Side-chain chemistry at a minibinder interface with a HesB/YadR/YfhF family protein

This site on a HesB/YadR/YfhF family protein from Macrococcus posed a mixed chemical problem. Aromatic rings lay beside charged side chains and exposed backbone, so a binder had to cover greasy surface without leaving polar groups buried and unpaired. All structures were generated by computation, and all effects on binding were predicted from them, not measured.

Target sequence: MKINLDDKAVGWFKKELDIPDNKAIRFYVRYGGDVNLKQGFSPAFTVDTVDPEGYSETQDGLTYYVDEKDLWYYEDNVLNVTCENDEIKYTITN

Starting minibinder, 88 residues: GLSLKEAVKIAAEELKEFAKENGIDEDILVDSLEDAAEEGGDDPEKVLDLLLEYLQDNKDKISPEQIITAMHIVHDTFVKYGVLPPNQ

Co-folded model of the target and the binder:
Amino acid sequence: MKINLDDKAVGWFKKELDIPDNKAIRFYVRYGGDVNLKQGFSPAFTVDTVDPEGYSETQDGLTYYVDEKDLWYYEDNVLNVTCENDEIKYTITN
Amino acid sequence: GLSLKEAVKIAAEELKEFAKENGIDEDILVDSLEDAAEEGGDDPEKVLDLLLEYLQDNKDKISPEQIITAMHIVHDTFVKYGVLPPNQ
């Protein structure tokens, strides 16, 4: 699995979120949305405590991760996170 | 259509049948739905989000495919009884 944030998404997260020192951006899975890698389920983000058993990356001082319990959704794919019209957008590529 | 509370009761019965057919502990599925409904209040989309979170917390006892199917069962029940609109 890989998580790719473009520069606009990194900037958006830094501007819009108050992330405590012990937390990071968690990309998780919700039911709904229109990025359906698995029918009915789409990526989402929240702020939460990093899971050491998950997959995490740091870029430009921003830490983000996928929790171990969410890895079944993403598998070996790439989560691409972009910002368009002041909104976070997702695409999933292989 | 039914109230959210009534739709949850019907969905719980559907999950019990799914659990029996698949050898799953029915209490895992039903308790997760009931806990999600209690915390989600009158918001069926929030109930579905919480249900997914609670089922994932039991990933060592239920497979991803079983989680997906359980979520579809509950969602389709909510649509069938007018608690949610049909899929967009």
């Amino acid at each position: 699995m890989k998580i790719n944030l473009d520069d606009k998404a990194v900037g958006w997260f830094k501007k819009e979120l108050d992330i405590p020192d012990n937390k990071a951006i968690r990309f998780y899975v919700r039911y709904g949305g229109d990025v359906n890698l698995k029918q009915g389920f789409s990526p989402a983000f929240t702020v939460d405590t990093v899971d050491p058993e998950g997959y995490s990356e740091t870029q430009d001082g921003l830490t983000y991760y996928v929790d171990e319990k969410d890895l079944w959704y993403y598998e070996d794919n790439v989560l691409n996170v972009t910002c368009e019209n002041d909104e976070i957008k997702y695409t999933i590529t292989n | 259509g039914l109230s959210l509370k009534e739709a949850v009761k019907i969905a719980a019965e559907e999950l019990k049948e799914f659990a029996k057919e698949n050898g799953i502990d029915e209490d895992i599925l039903v308790d997760s739905l009931e806990d999600a409904a209690e915390e989600g209040g009158d918001d069926p989309e929030k109930v579905l989000d919480l249900l997914l979170e609670y089922l994932q917390d039991n990933k060592d006892k239920i497979s991803p495919e079983q989680i997906i199917t359980a979520m579809h069962i509950v969602h389709d029940t909510f649509v069938k009884y007018g608690v949610l609109p049909p899929n967009q």

The binder faced the target with its third and fourth helices. Each variant was made from the best design so far, called the parent, and compared with it.

The first variant changed leucine 52 to valine and lysine 59 to glutamate, and for predicted binding the pair was detrimental. In helix 3, Leu52 had rested against the target's Val29, Arg30 and Phe41, while Lys59, in the following loop, lay against target Lys69. No reliable complex emerged, but valine may have been too short to replace leucine.

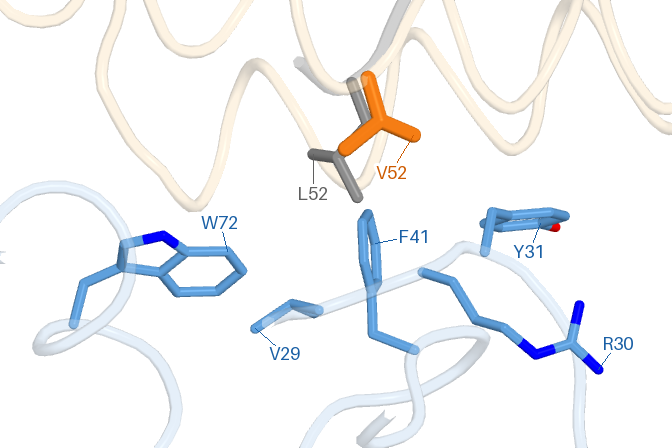
Leucine 52 to valine near target Val29, Arg30 and Phe41, with the old side chain gray, the new one orange and target residues blue. Dashes in these pictures mark polar contacts in a single prediction; the description keeps to bonds found in a majority of the models.

The variant with leucine 52 to alanine and glutamate 53 to alanine was one to drop, predicted to bind far worse. It could not be placed with confidence. Glu53 had only grazed target Lys69, so losing most of the leucine side chain was a plausible cause, though not an isolated one.

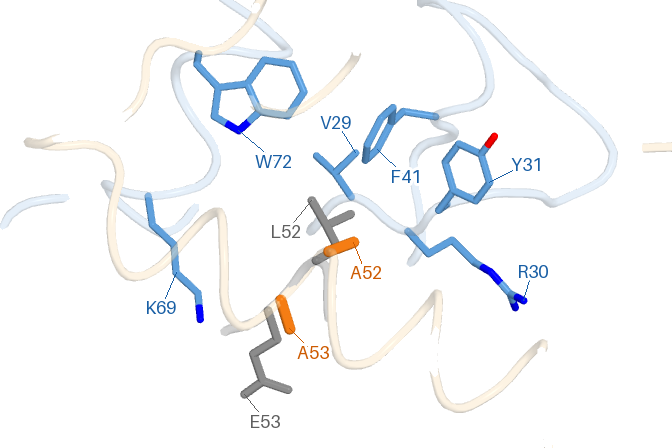
Leucine 52 to alanine and glutamate 53 to alanine, with target Val29, Arg30, Phe41 and Lys69.

With leucine 48 to phenylalanine and proline 64 to valine, binding was expected to stay level with the parent. The new ring in helix 3 lay against target Tyr31, which leucine had hardly reached, and valine in helix 4 kept proline's contact with target Trp72. Binder Glu45 also gained a salt bridge to target Arg30. The contacts did not explain why these additions brought no benefit.

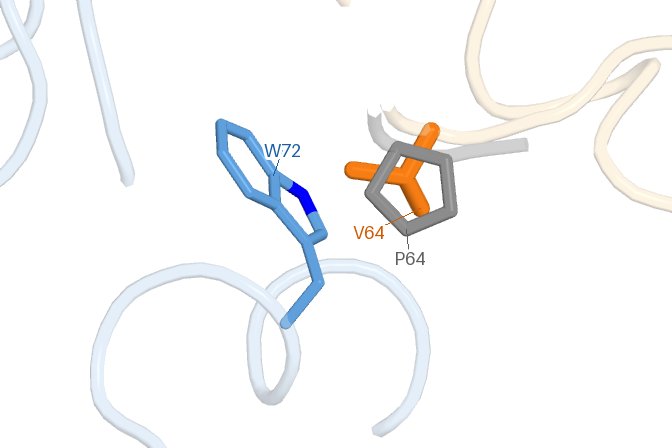
Proline 64 to valine beside target Trp72.

Checked in silico, leucine 48 to tryptophan with isoleucine 68 to phenylalanine looked like a downgrade. Ile68, in helix 4, had fitted against the target's Phe41 and Trp72. The variant gave no dependable structure, leaving crowding by the larger rings as a conjecture.

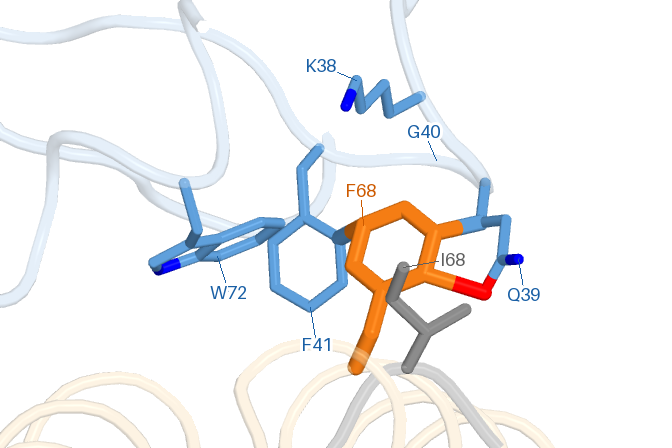
Isoleucine 68 to phenylalanine, with target Lys38, Gln39, Phe41 and Trp72.

As far as predicted binding went, leucine 48 to valine with aspartate 49 to asparagine was highly beneficial. Both old side chains had only brushed target Tyr31, with Asp49 also skimming target Arg30. Both new ones settled against the tyrosine, and Asn49 hydrogen-bonded to its backbone. An amide can donate a hydrogen bond and is easier to bury than a carboxylate, which may have let helix 3 sit closer. This variant became the parent.

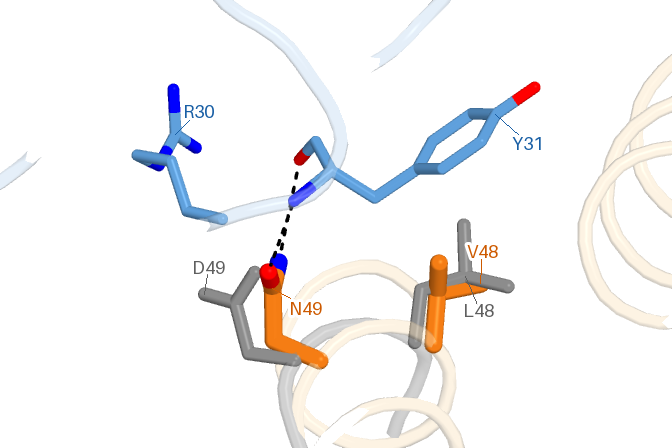
Aspartate 49 to asparagine and leucine 48 to valine, with target Arg30 and Tyr31.

The variant with glutamine 56 to lysine and lysine 59 to histidine was a keeper, predicted to bind better, and became the parent. In helix 3, Gln56 had hydrogen-bonded to the target's Asp70 and Lys69 backbone. Lys56 instead formed a salt bridge with Asp70 and a hydrogen bond to the target's Val29 backbone. His59 kept the loop's contact with target Lys69 but gave up one with target Glu68. Elsewhere, binder Glu53 gained salt bridges to target Arg26 and Lys69, while Leu52 lost touch with target Val29. The new charge pairs probably outweighed the cost of placing Lys56 near the positive Arg26.

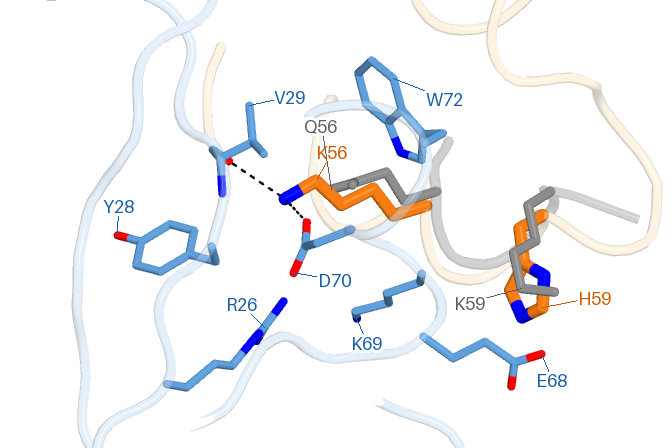
Glutamine 56 to lysine and lysine 59 to histidine, with target Arg26, Val29, Glu68, Lys69 and Asp70.

After leucine 29 to valine and isoleucine 73 to threonine, binding was expected to match the parent's. Neither position, in helices 2 and 4 respectively, made steady contact with the target before or after, which fitted the outcome. The mutations were not kept.

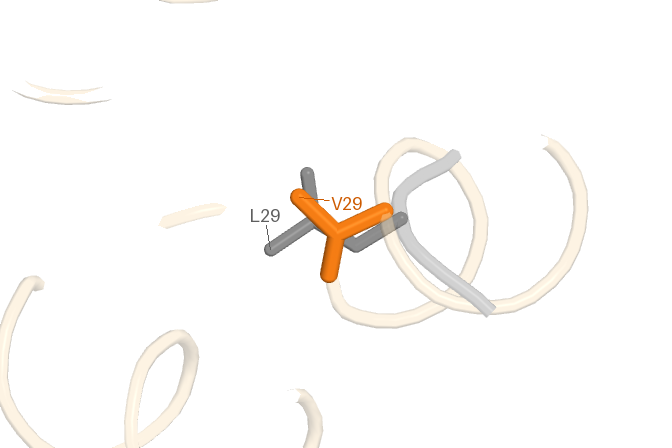
Leucine 29 to valine, with no target residue near enough to draw.

In the computed comparison, valine 48 to leucine with aspartate 60 to arginine looked like a wash. The restored leucine again scarcely met target Tyr31, while Arg60 gave a previously unengaged loop position a salt bridge to target Glu68. Either the changes offset each other or both mattered little, which would point to Asn49 as the main source of its pair's earlier gain. The parent stayed.

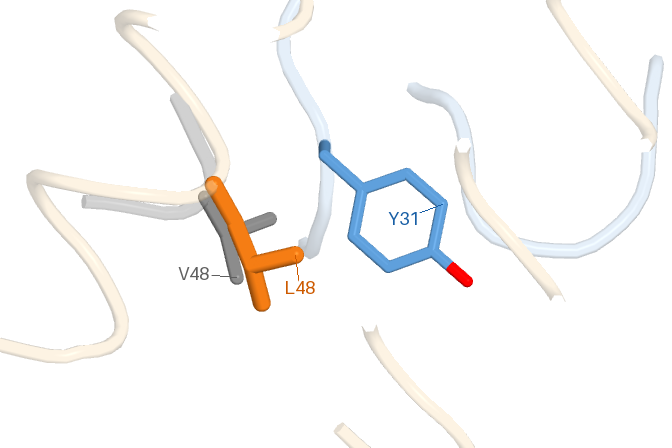
Valine 48 to leucine beside target Tyr31.

For modelled binding, lysine 56 to glutamate with methionine 71 to histidine was severely detrimental. No trustworthy arrangement was found. Glutamate would put a negative charge beside the lysine's former partner, target Asp70, and histidine would replace a flexible, nonpolar helix 4 contact with target Tyr31 and Phe41. Either could have hurt.

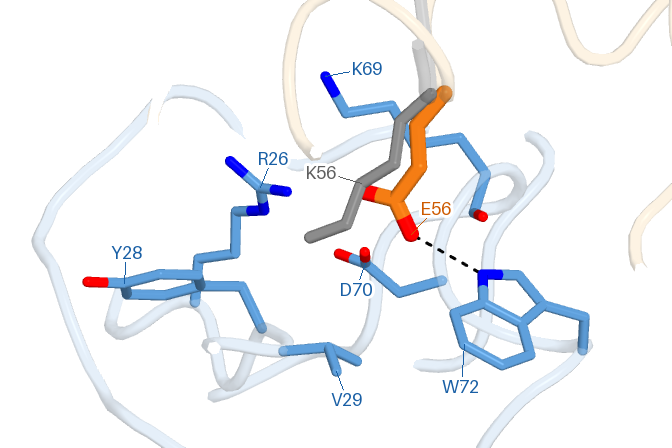
Lysine 56 to glutamate, with target Arg26, Val29, Lys69 and Asp70.

The variant with asparagine 49 to tyrosine and leucine 52 to asparagine was a discard, with far worse predicted binding. Tyr49 lay against target Tyr28, abandoning asparagine's hold on Tyr31. Asn52 traded leucine's packing against target Arg30 and Phe41 for a hydrogen bond to the Val29 backbone, and binder Lys56 lost its packing against target Asp70. New hydrogen bonds from binder Glu53 and His72 to target Lys69 and Tyr31, respectively, apparently could not compensate.

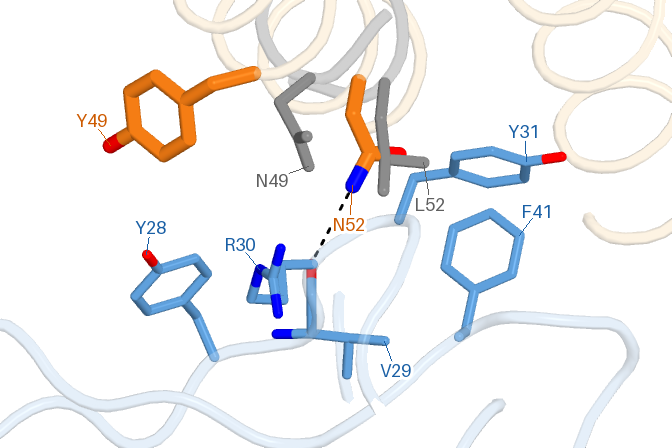
Leucine 52 to asparagine and asparagine 49 to tyrosine, with target Tyr28, Val29, Arg30, Tyr31 and Phe41.

With valine 48 to leucine and leucine 52 to tryptophan, binding was expected to fall far below the parent's. The binder's placement was uncertain. Since leucine had been tolerated at 48, suspicion fell on tryptophan, probably too bulky for the space beside target Arg30 and Phe41.

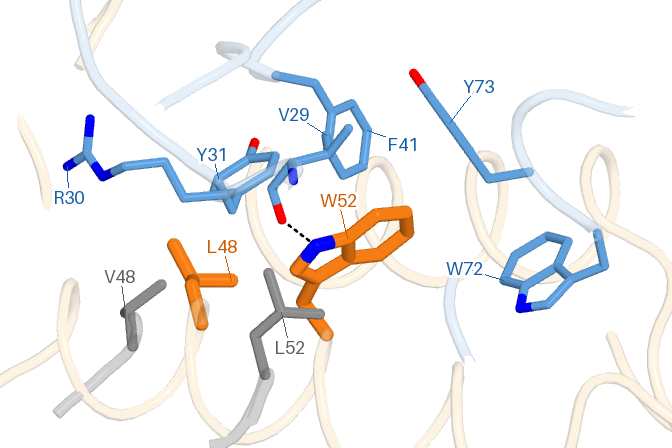
Leucine 52 to tryptophan and valine 48 to leucine, with target Arg30, Tyr31, Phe41 and Trp72.

Evaluated computationally, aspartate 57 to serine with isoleucine 68 to leucine looked like a major downgrade. No convincing complex was obtained. Serine could not keep the helix 3 salt bridge from Asp57 to target Lys69, and leucine, branching farther from the backbone than isoleucine, may have fitted target Phe41 and Trp72 poorly.

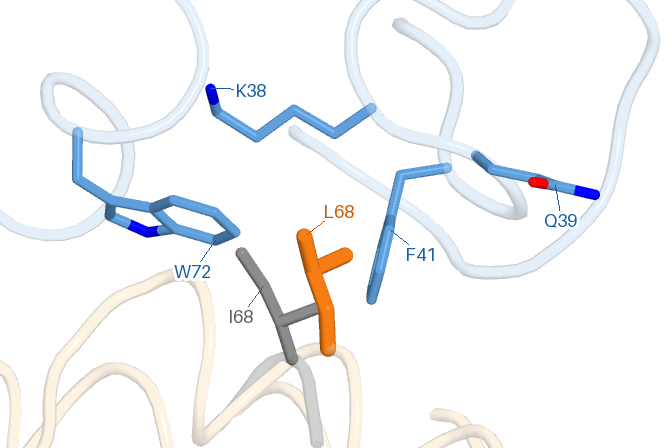
Isoleucine 68 to leucine, with target Lys38, Gln39, Phe41 and Trp72.

In terms of predicted binding, lysine 56 to arginine with methionine 71 to phenylalanine was strongly detrimental. The geometry remained unresolved, but with charge conserved at one position and hydrophobicity at the other, shape was a likely problem. Arginine's broad head might not fit between target Val29 and Asp70, or a rigid ring might not follow target Tyr31 and Phe41 as methionine had.

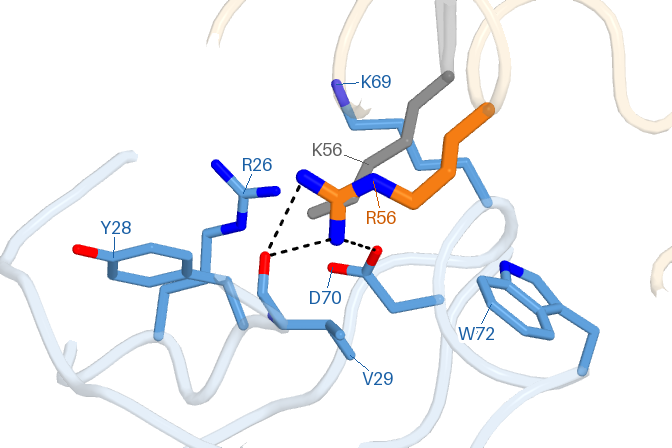
Lysine 56 to arginine, with target Arg26, Val29, Lys69 and Asp70.

The variant with glutamate 53 to valine and isoleucine 68 to leucine was one to reject, computed to bind far worse. It had no well-defined position on the target. Valine removed the charge that paired with target Arg26 and Lys69. Leucine at 68 was again suspect, but in both its variants a lost salt bridge offered another explanation.

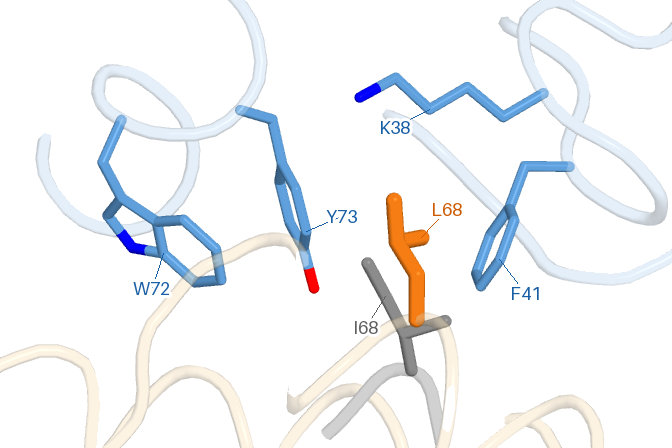
Isoleucine 68 to leucine, with target Lys38, Phe41, Trp72 and Tyr73.

Once asparagine 49 to glycine and histidine 75 to glutamate were introduced, binding was expected to decrease sharply. Both original residues had touched target Tyr31, from helices 3 and 4. No reliable structure showed the cause, but glycine lacks the amide and tends to loosen helices, while glutamate is a poor partner for an aromatic face.

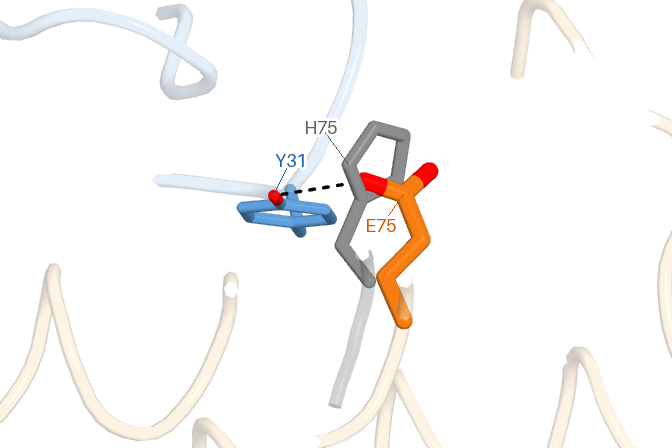
Histidine 75 to glutamate beside target Tyr31.

In silico, asparagine 49 to methionine with isoleucine 68 to valine looked like a steep downgrade. The modelled complex was too uncertain to read. Methionine could not reproduce the amide's hydrogen bond to the target's Tyr31 backbone, and the shorter valine may have left a gap at target Phe41 and Trp72.

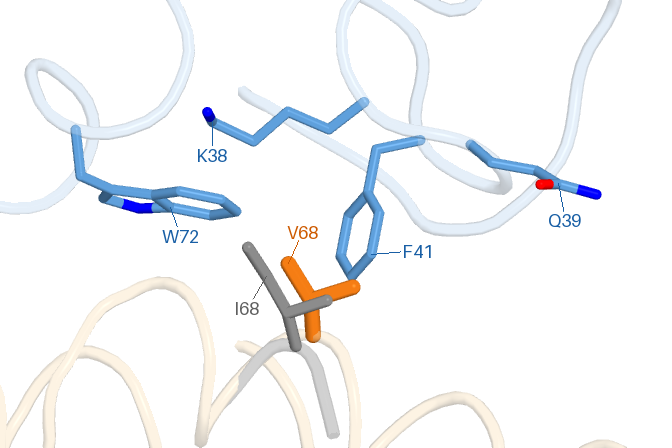
Isoleucine 68 to valine, with target Lys38, Gln39, Phe41 and Trp72.

As for computed binding, leucine 52 to methionine with lysine 56 to asparagine was very detrimental. Met52 stayed on target Phe41 but exchanged Arg30 for Val29 and Trp72. Asn56 hydrogen-bonded to the target's Asp70, Trp72 and Lys69 backbone, giving up lysine's salt bridge and its bond to Val29. Binder Asn49 also stopped resting against target Tyr31. The lost interactions seemed worth more than their replacements.

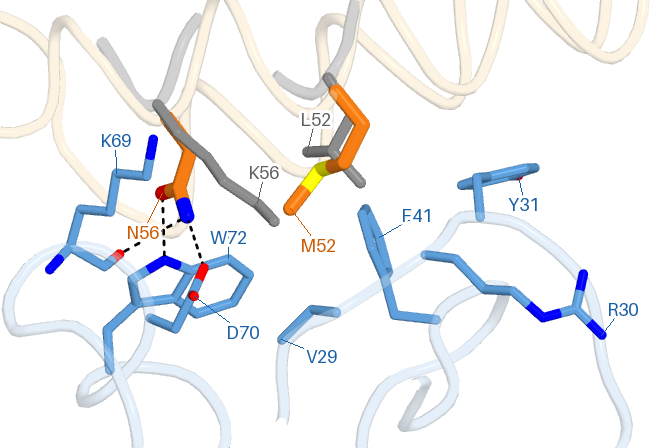
Lysine 56 to asparagine and leucine 52 to methionine, with target Val29, Phe41, Lys69, Asp70 and Trp72.

The variant with leucine 52 to valine and isoleucine 68 to methionine was one to drop, predicted to bind worse. Val52 retained target Phe41 but lost Arg30, while Met68 kept both aromatic partners and added target Lys38. Binder His72 gained a hydrogen bond to target Tyr31 as Asn49 lost its packing there. A looser fit along helix 3 may have outweighed the additions from helix 4.

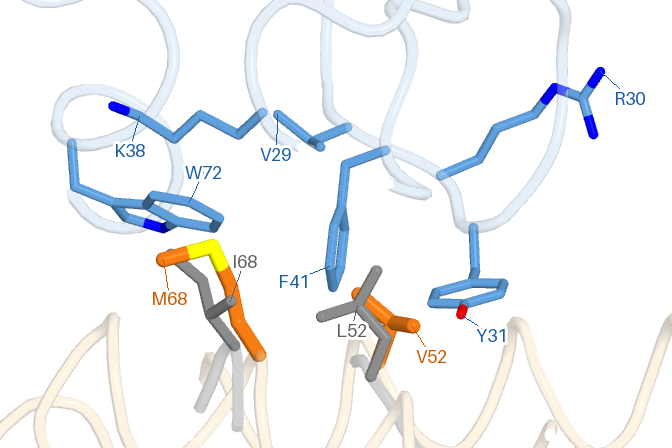
Isoleucine 68 to methionine and leucine 52 to valine, with target Arg30, Tyr31, Lys38, Phe41 and Trp72.

The best design overall carried leucine 48 to valine, aspartate 49 to asparagine, glutamine 56 to lysine and lysine 59 to histidine. Its interface was modelled with confidence, and it was predicted to bind far better than the start.

Final sequence: GLSLKEAVKIAAEELKEFAKENGIDEDILVDSLEDAAEEGGDDPEKVVNLLLEYLKDNHDKISPEQIITAMHIVHDTFVKYGVLPPNQ

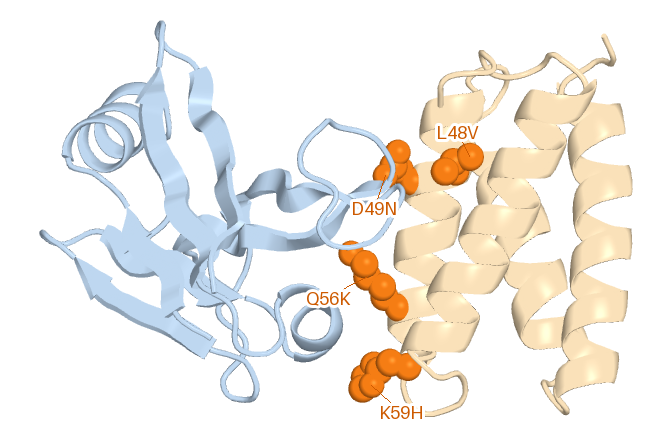
The whole final complex, with the target pale blue, the binder pale orange and side chains that differ from the start as orange spheres.

The predictions favored close-fitting, moderately sized side chains over the target's aromatic residues. On the binder, that meant Leu52, Ile68 and Met71 around target Phe41, with Ile68 and Pro64 against target Trp72. Target Tyr31 was best served by an amide at binder position 49 bonding to its backbone, with Val48, Met71, His72 and His75 around it. Alongside, they favored complementary charges: binder Lys56 for target Asp70, binder Glu53 for target Arg26 and Lys69, and binder Asp57 for that same lysine, which His59 also touched.

Binder positions 48, 60 and 64 appeared to allow some variation, whereas every variant that altered Leu52, Ile68 or Met71, or replaced Asn49 or Lys56, fared worse. Because mutations came in pairs, these individual preferences remained inferences. Overall, the predictions argued against shrinking, enlarging or reshaping the central nonpolar side chains, making them polar, or giving up the salt bridges, even in exchange for new hydrogen bonds.